Designing a minibinder against a VOC domain-containing protein

The surface covered here belongs to a VOC domain-containing protein, and it is built around one exposed helix. That helix is strongly acidic, with aspartates and glutamates along it, but valines sit between the acids and offer greasy patches. Nearby loops add aromatic residues, another aspartate and one arginine. A binder therefore meets two demands at once: positive charge for the acids and nonpolar side chains for the valines. Every structure and every outcome below is a computed prediction; nothing here was measured in an assay.

Target sequence: MPGIHHLELWVRDAGAAEPAWSWLLGRLGFVLDQVWPEGRSWSCGGAYLTLTESPNLSGDTHDRRRPGLNHVAFHGGTPDDVDVLMVEATEHGWTPLYADRYPRAGGPAHYAGWLEDVDGFKVEVVASGGAR

Starting binder sequence: GLNPAEQAIKQALIKKLATTKAEIVYYKRVIKIVKRRKMPKSLLRVARRLLKEAKKERKILKRLLKNYQ

The binder, 69 residues long, used two helices. On its first helix, Tyr26, Tyr27, Val30 and Ile33 lay against the target's Asp80, Asp83, Val84, Val87 and Tyr102. Arg29, Arg36 and Arg37 paired with the target's Asp83, Asp80 and Asp81. Met39, in the loop between the helices, rested on the target's Val84. On the second helix, Leu43, Val46 and Leu50 met the target's Glu88, Glu91 and Val87, while Arg49 formed a salt bridge with Glu91. This design was the first incumbent, the design each edit had to beat.

Step 1. The edit was arginine in place of Val46, on the binder's second helix. It was likely a setback, and the incumbent stayed. Val46 had rested against the target's Glu91. Arg46 formed salt bridges with Glu88 and Glu91 and also lay against Val87, yet the whole binder shifted, and Tyr26 lost its hydrogen bond to the backbone of the target's Asp83. The new charge pairs probably did not repay what the shift cost.

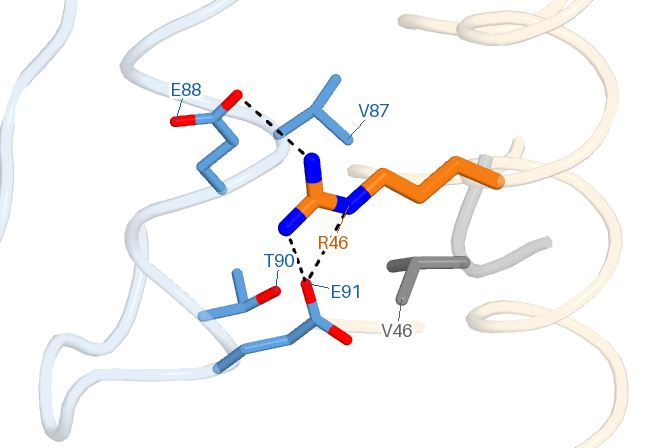
Arginine in place of Val46, with the target's Val87, Glu88, Thr90 and Glu91; the old side chain is gray, the new one orange and the target's residues blue. Throughout, dashed lines are the polar contacts of just the one model drawn; the description keeps to bonds found in a majority of the models.

Step 2. Three edits came together: alanine in place of Ile33, valine in place of Leu43 and lysine in place of Arg49. Compared with the incumbent, the trio produced much looser predicted binding, so it was dropped. Ile33 had covered the target's Asp80 and Val84, Leu43 had touched Glu88, and Arg49 had paired with Glu91. The model gave no dependable placement for the new version. Two of the edits shortened nonpolar side chains, which may have weakened the packing, but the trio does not show which edit mattered.

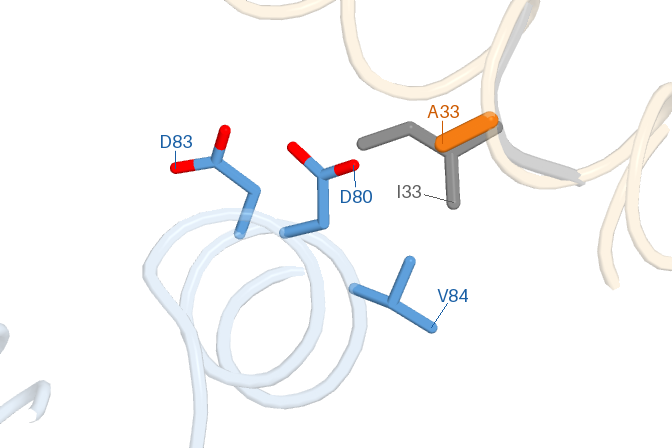
Alanine in place of Ile33, laid onto the earlier design's pose, with the target's Asp80, Asp83 and Val84.

Step 3. Three first-helix edits were combined: tyrosine in place of Glu23, arginine in place of Tyr26 and methionine in place of Arg36. The predicted change in binding was a large decrease, and the incumbent remained. Glu23 had only grazed the target's Ala99. Tyr26 had contacted Asp83, Val87 and Tyr102, and Arg36 had paired with Asp80. No trustworthy pose emerged. Losing the positive charge opposite Asp80 may have contributed, though the three effects cannot be separated.

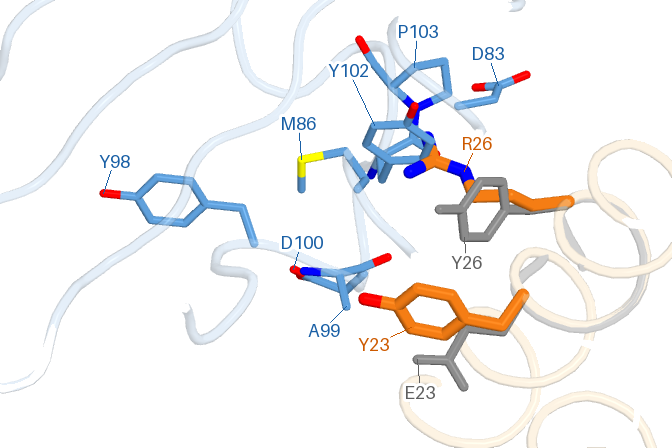
Arginine in place of Tyr26 and tyrosine in place of Glu23, laid onto the earlier design's pose, with the target's Asp83, Met86, Tyr98, Ala99, Asp100, Tyr102 and Pro103.

Step 4. The edit was valine in place of Ile33, on the first helix. It was likely a setback, and the incumbent was kept. Both side chains lay against the target's Asp80 and Val84, so the list of contacts did not change. Valine is smaller than isoleucine, and it probably filled the same spot less completely.

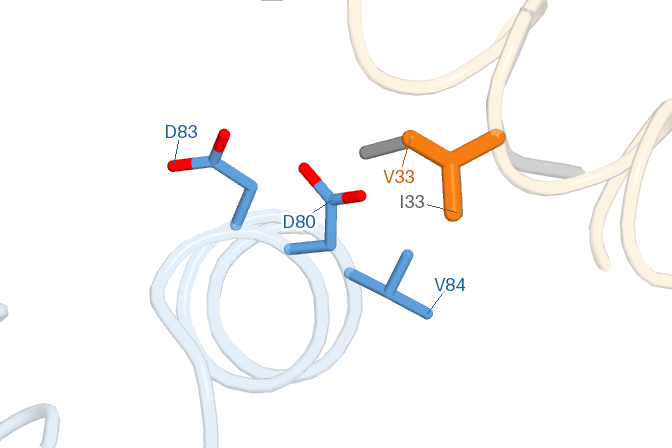
Valine in place of Ile33, with the target's Asp80, Asp83 and Val84.

Step 5. The edit was methionine in place of Val30, one helical turn before Ile33. Against the incumbent, it produced far looser predicted binding and was not carried forward. Val30 had sat against the target's Asp83 and Val87. With methionine there, the predicted complex could not be placed reliably. Methionine is longer than valine, and the space here may be too tight for it.

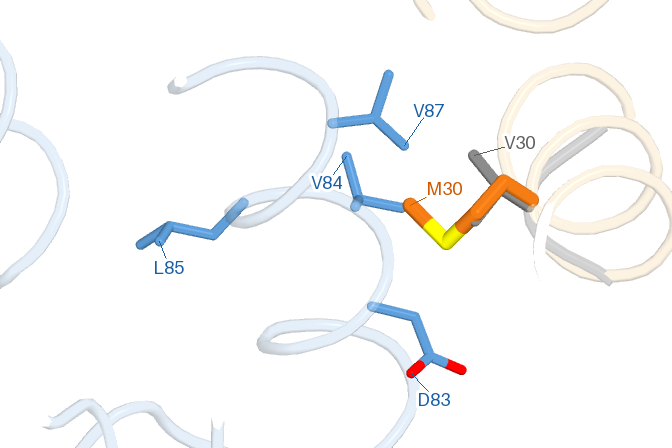
Methionine in place of Val30, laid onto the earlier design's pose, with the target's Asp83, Val84, Leu85 and Val87.

Step 6. This step joined isoleucine in place of Glu23, isoleucine in place of Arg29 and methionine in place of Leu50. The predicted binding change was a large decrease, leaving the incumbent as it was. Arg29 had formed a salt bridge with the target's Asp83 while lying near the like-charged Arg132, and Leu50 had touched Val87. The variant had no reliable pose. Isoleucine cannot replace arginine's charge, a plausible part of the loss, but the other two edits may share in it.

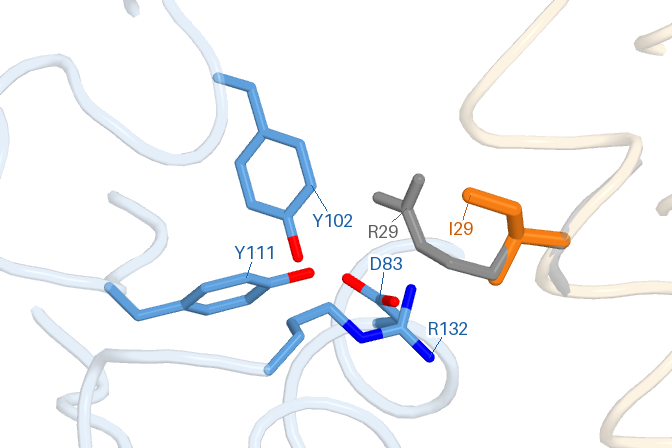
Isoleucine in place of Arg29, laid onto the earlier design's pose, with the target's Asp83, Tyr102, Tyr111 and Arg132.

Step 7. The edit was tryptophan in place of Tyr26, near the middle of the first helix. It was likely a setback, and the incumbent stayed. Tyr26 had bonded to the backbone of the target's Asp83 and packed against Asp83, Val87 and Tyr102. The model was unsure how the tryptophan version would sit. Tryptophan is aromatic too, but bulkier, so a poorer fit is the likeliest reason.

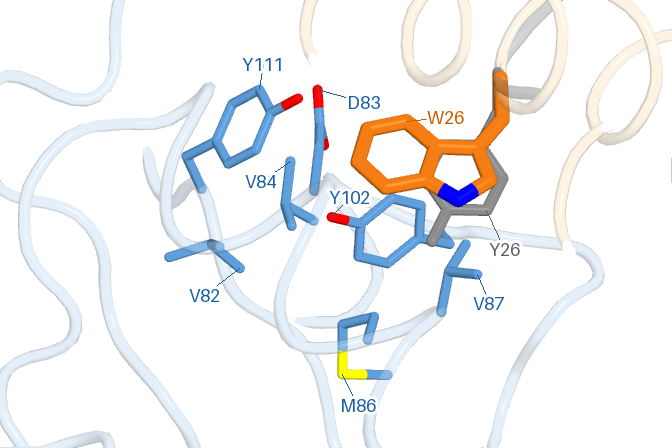
Tryptophan in place of Tyr26, laid onto the earlier design's pose, with the target's Val82, Asp83, Val84, Met86, Val87, Tyr102 and Tyr111.

Step 8. The edit was phenylalanine in place of Ile33. Set beside the incumbent, it produced far looser predicted binding and was rejected. Ile33 still held its place against the target's Asp80 and Val84, whereas the phenylalanine version had no settled pose. The larger ring was probably too big for a site that isoleucine filled.

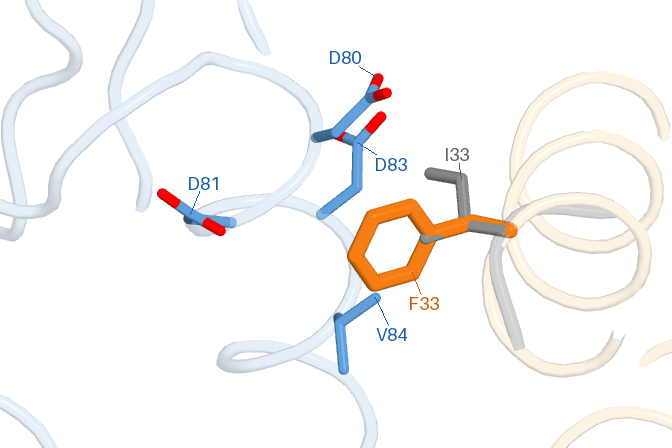
Phenylalanine in place of Ile33, laid onto the earlier design's pose, with the target's Asp80, Asp81, Asp83 and Val84.

Step 9. Three edits arrived together: glycine in place of Ala22, glutamine in place of Glu23 and leucine in place of Val46. The predicted binding change was an increase, and this version became the incumbent. Residue 22 had no steady contact before or after, and residue 23 still only brushed the target's Ala99. Leu46 kept Val46's contact with Glu91 and added one with Val87. That extra nonpolar contact may have helped, but the step does not isolate it.

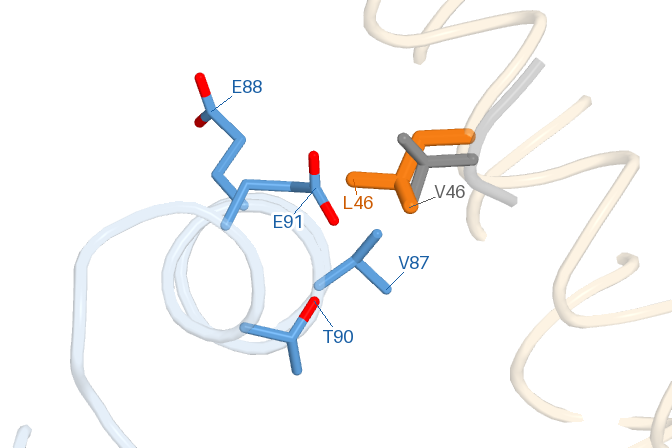
Leucine in place of Val46, with the target's Val87, Glu88, Thr90 and Glu91.

Step 10. The edit was proline in place of Tyr26. It was likely a large improvement, and it was carried forward. Tyr26 had bonded to the backbone of the target's Asp83 and Val87 and packed on Asp83, Val87 and Tyr102; Pro26 kept only Tyr102. Elsewhere, Gln23 gained Ala99 and Val30 gained Val84, while Thr19 lost Asp100. Those contacts do not explain so large a gain, especially as proline usually fits poorly inside a helix.

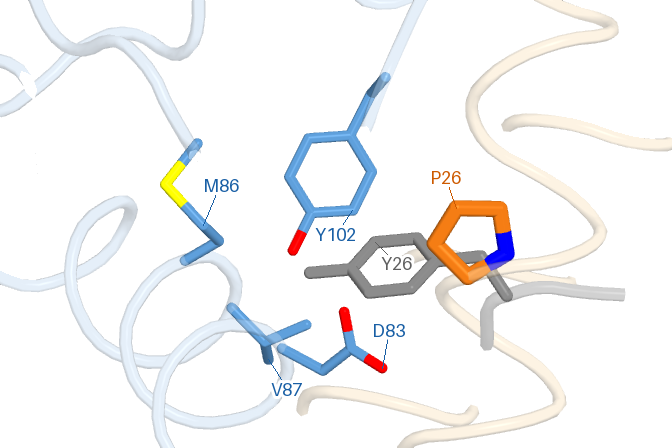
Proline in place of Tyr26, with the target's Asp83, Met86, Val87 and Tyr102.

Step 11. The edit was isoleucine in place of Arg29, this time alone. Relative to the new incumbent, it produced far looser predicted binding and was discarded. Arg29 now paired with the target's Asp83 and hydrogen-bonded to Tyr111, despite the nearby Arg132. The isoleucine version lost any dependable pose. A nonpolar side chain can make neither polar contact, which probably accounts for the loss.

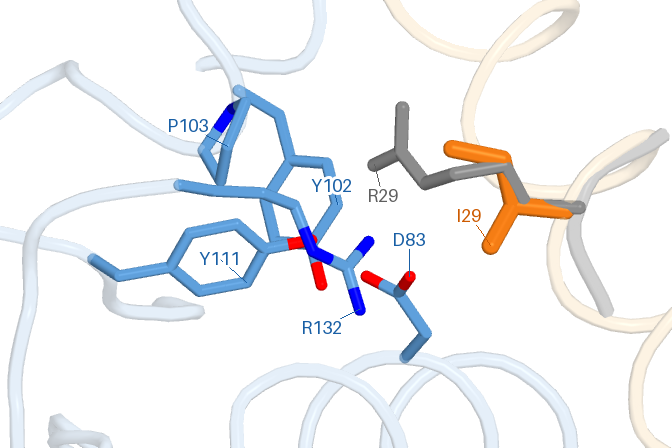
Isoleucine in place of Arg29, laid onto the earlier design's pose, with the target's Asp83, Tyr102, Pro103, Tyr111 and Arg132.

Step 12. The edit was glutamate in place of Gly22, on the first helix. The predicted binding change was a decrease, and the incumbent stood. Gly22 had lightly touched the target's Ala99 and Asp100. Glu22 lay against Asp100, and Thr19 regained contact with that same residue. More contact did not help here, probably because it brought two negative charges together.

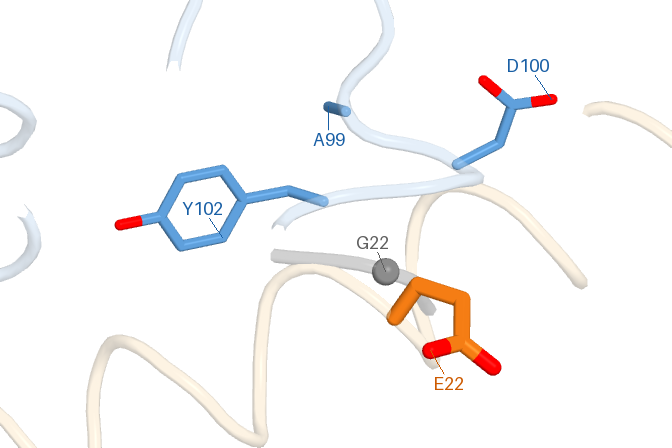
Glutamate in place of Gly22, with the target's Ala99, Asp100 and Tyr102.

Step 13. Three edits were made at once: lysine in place of Arg37, methionine in place of Leu43 and phenylalanine in place of Arg49. Together they were likely a large setback, and none was kept. Arg37 had paired with the target's Asp81, Leu43 had touched Glu88, and Arg49 had paired with Glu91. The model found no convincing pose. Lysine preserves positive charge but phenylalanine does not, so position 49 is one suspect, though not a proven one.

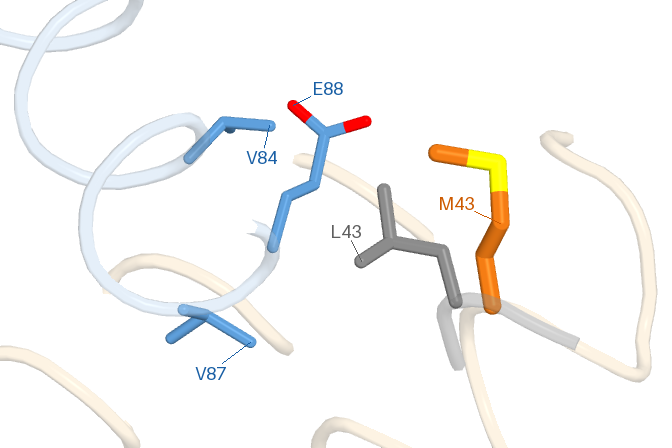
Methionine in place of Leu43, laid onto the earlier design's pose, with the target's Val84, Val87 and Glu88.

Step 14. The edit was glutamate in place of Arg29. Compared with the incumbent, it produced far looser predicted binding, and the arginine stayed. Arg29 had paired with the target's Asp83 and bonded to Tyr111. Glutamate reversed the charge, and the pose became unreliable. Repulsion from Asp83 is the likely reason, evidently not offset by the target's Arg132 nearby.

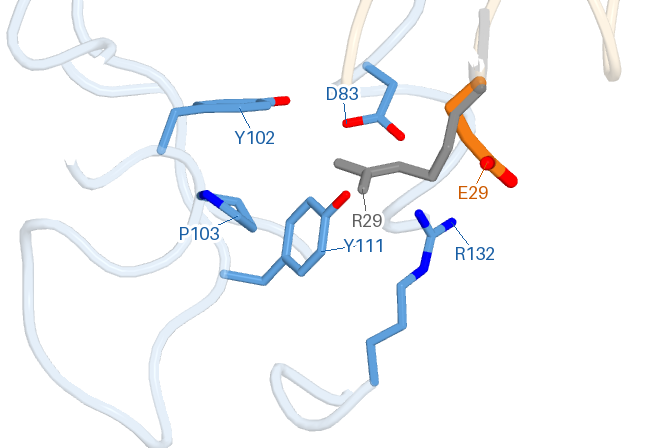
Glutamate in place of Arg29, laid onto the earlier design's pose, with the target's Asp83, Tyr102, Pro103, Tyr111 and Arg132.

Step 15. The edits were phenylalanine in place of Tyr27, methionine in place of Arg36 and proline in place of Met39. The predicted binding change was a large decrease, and the incumbent was retained. Tyr27 had rested on the target's Val87, Arg36 had paired with Asp80, and Met39 had covered Val84. None of these contacts could be confirmed in the new version. The lost charge at position 36 may matter, but the blame cannot be divided.

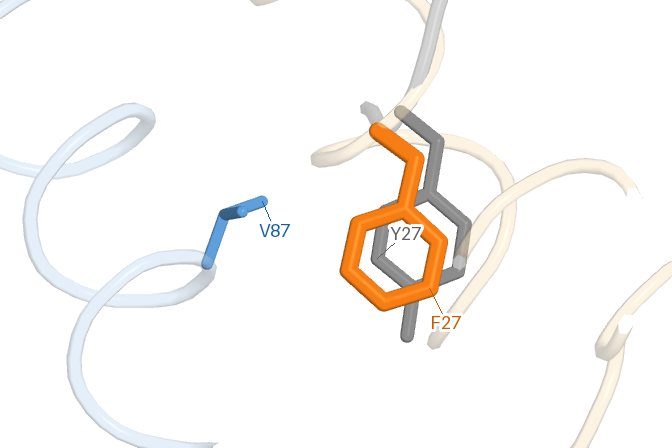
Phenylalanine in place of Tyr27, laid onto the earlier design's pose, with the target's Val87.

Step 16. The edit was leucine in place of Pro26. It was likely an improvement and became the incumbent. Pro26 had touched only the target's Tyr102; Leu26 reached Asp83 and Val87 as well, although Gln23 gave up Ala99. The wider nonpolar contact probably outweighed that small loss.

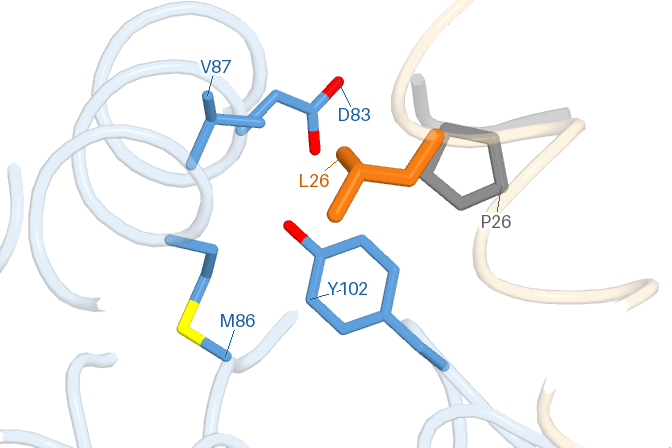
Leucine in place of Pro26, with the target's Asp83, Met86, Val87 and Tyr102.

Step 17. The edit was phenylalanine in place of Leu46. Measured against the incumbent, it produced roughly equivalent predicted binding, so leucine stayed. Both side chains lay against the target's Val87 and Glu91. Arg49 lost its salt bridge with Glu91, with no clear net cost. Either nonpolar side chain seems to suit this position.

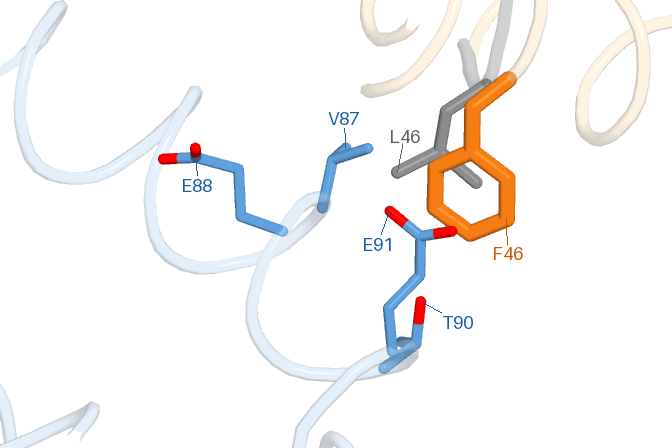
Phenylalanine in place of Leu46, with the target's Val87, Glu88, Thr90 and Glu91.

The best design overall was the one from step 16, predicted to bind far better than the start. It carried Gly22, Gln23, Leu26 and Leu46.

Final binder sequence: GLNPAEQAIKQALIKKLATTKGQIVLYKRVIKIVKRRKMPKSLLRLARRLLKEAKKERKILKRLLKNYQ

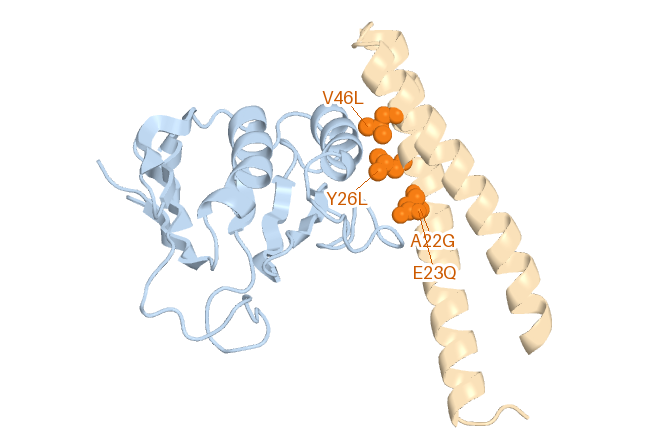
The whole final complex, with the target pale blue, the binder pale orange and the side chains that differ from the start shown as orange spheres.

What this target wants from a binder, as far as the predictions go, is a nonpolar stripe with positive charge beside it. Position 26 favors leucine, which covers the target's Asp83, Val87 and Tyr102; tryptophan fared worse than the original tyrosine there. Position 33 favors isoleucine against Asp80 and Val84, since valine and phenylalanine each did worse alone. Position 30 favors compact valine over methionine. Position 46 favors a nonpolar side chain facing Val87 and Glu91: leucine and phenylalanine were about equal, while arginine lost to valine despite its new salt bridges.

Among the charged positions, Arg29 has the clearest support. Replacing it alone with isoleucine or glutamate was predicted to be very costly, which fits its place beside Asp83. Arg36 and Arg37 also face acids and are sensible to keep, but they were changed only in groups. Arg49 is less certain still, because its salt bridge vanished in step 17 without a clear penalty. Leu43, Tyr27, Met39 and Leu50 likewise lack a test of their own.

The predictions advise against negative charge near Asp83 or Asp100, and against oversized side chains where a smaller one already fits. They also warn against counting contacts: glutamate at position 22 gained some and did worse, while proline at position 26 lost several and did much better, for reasons the contacts leave open.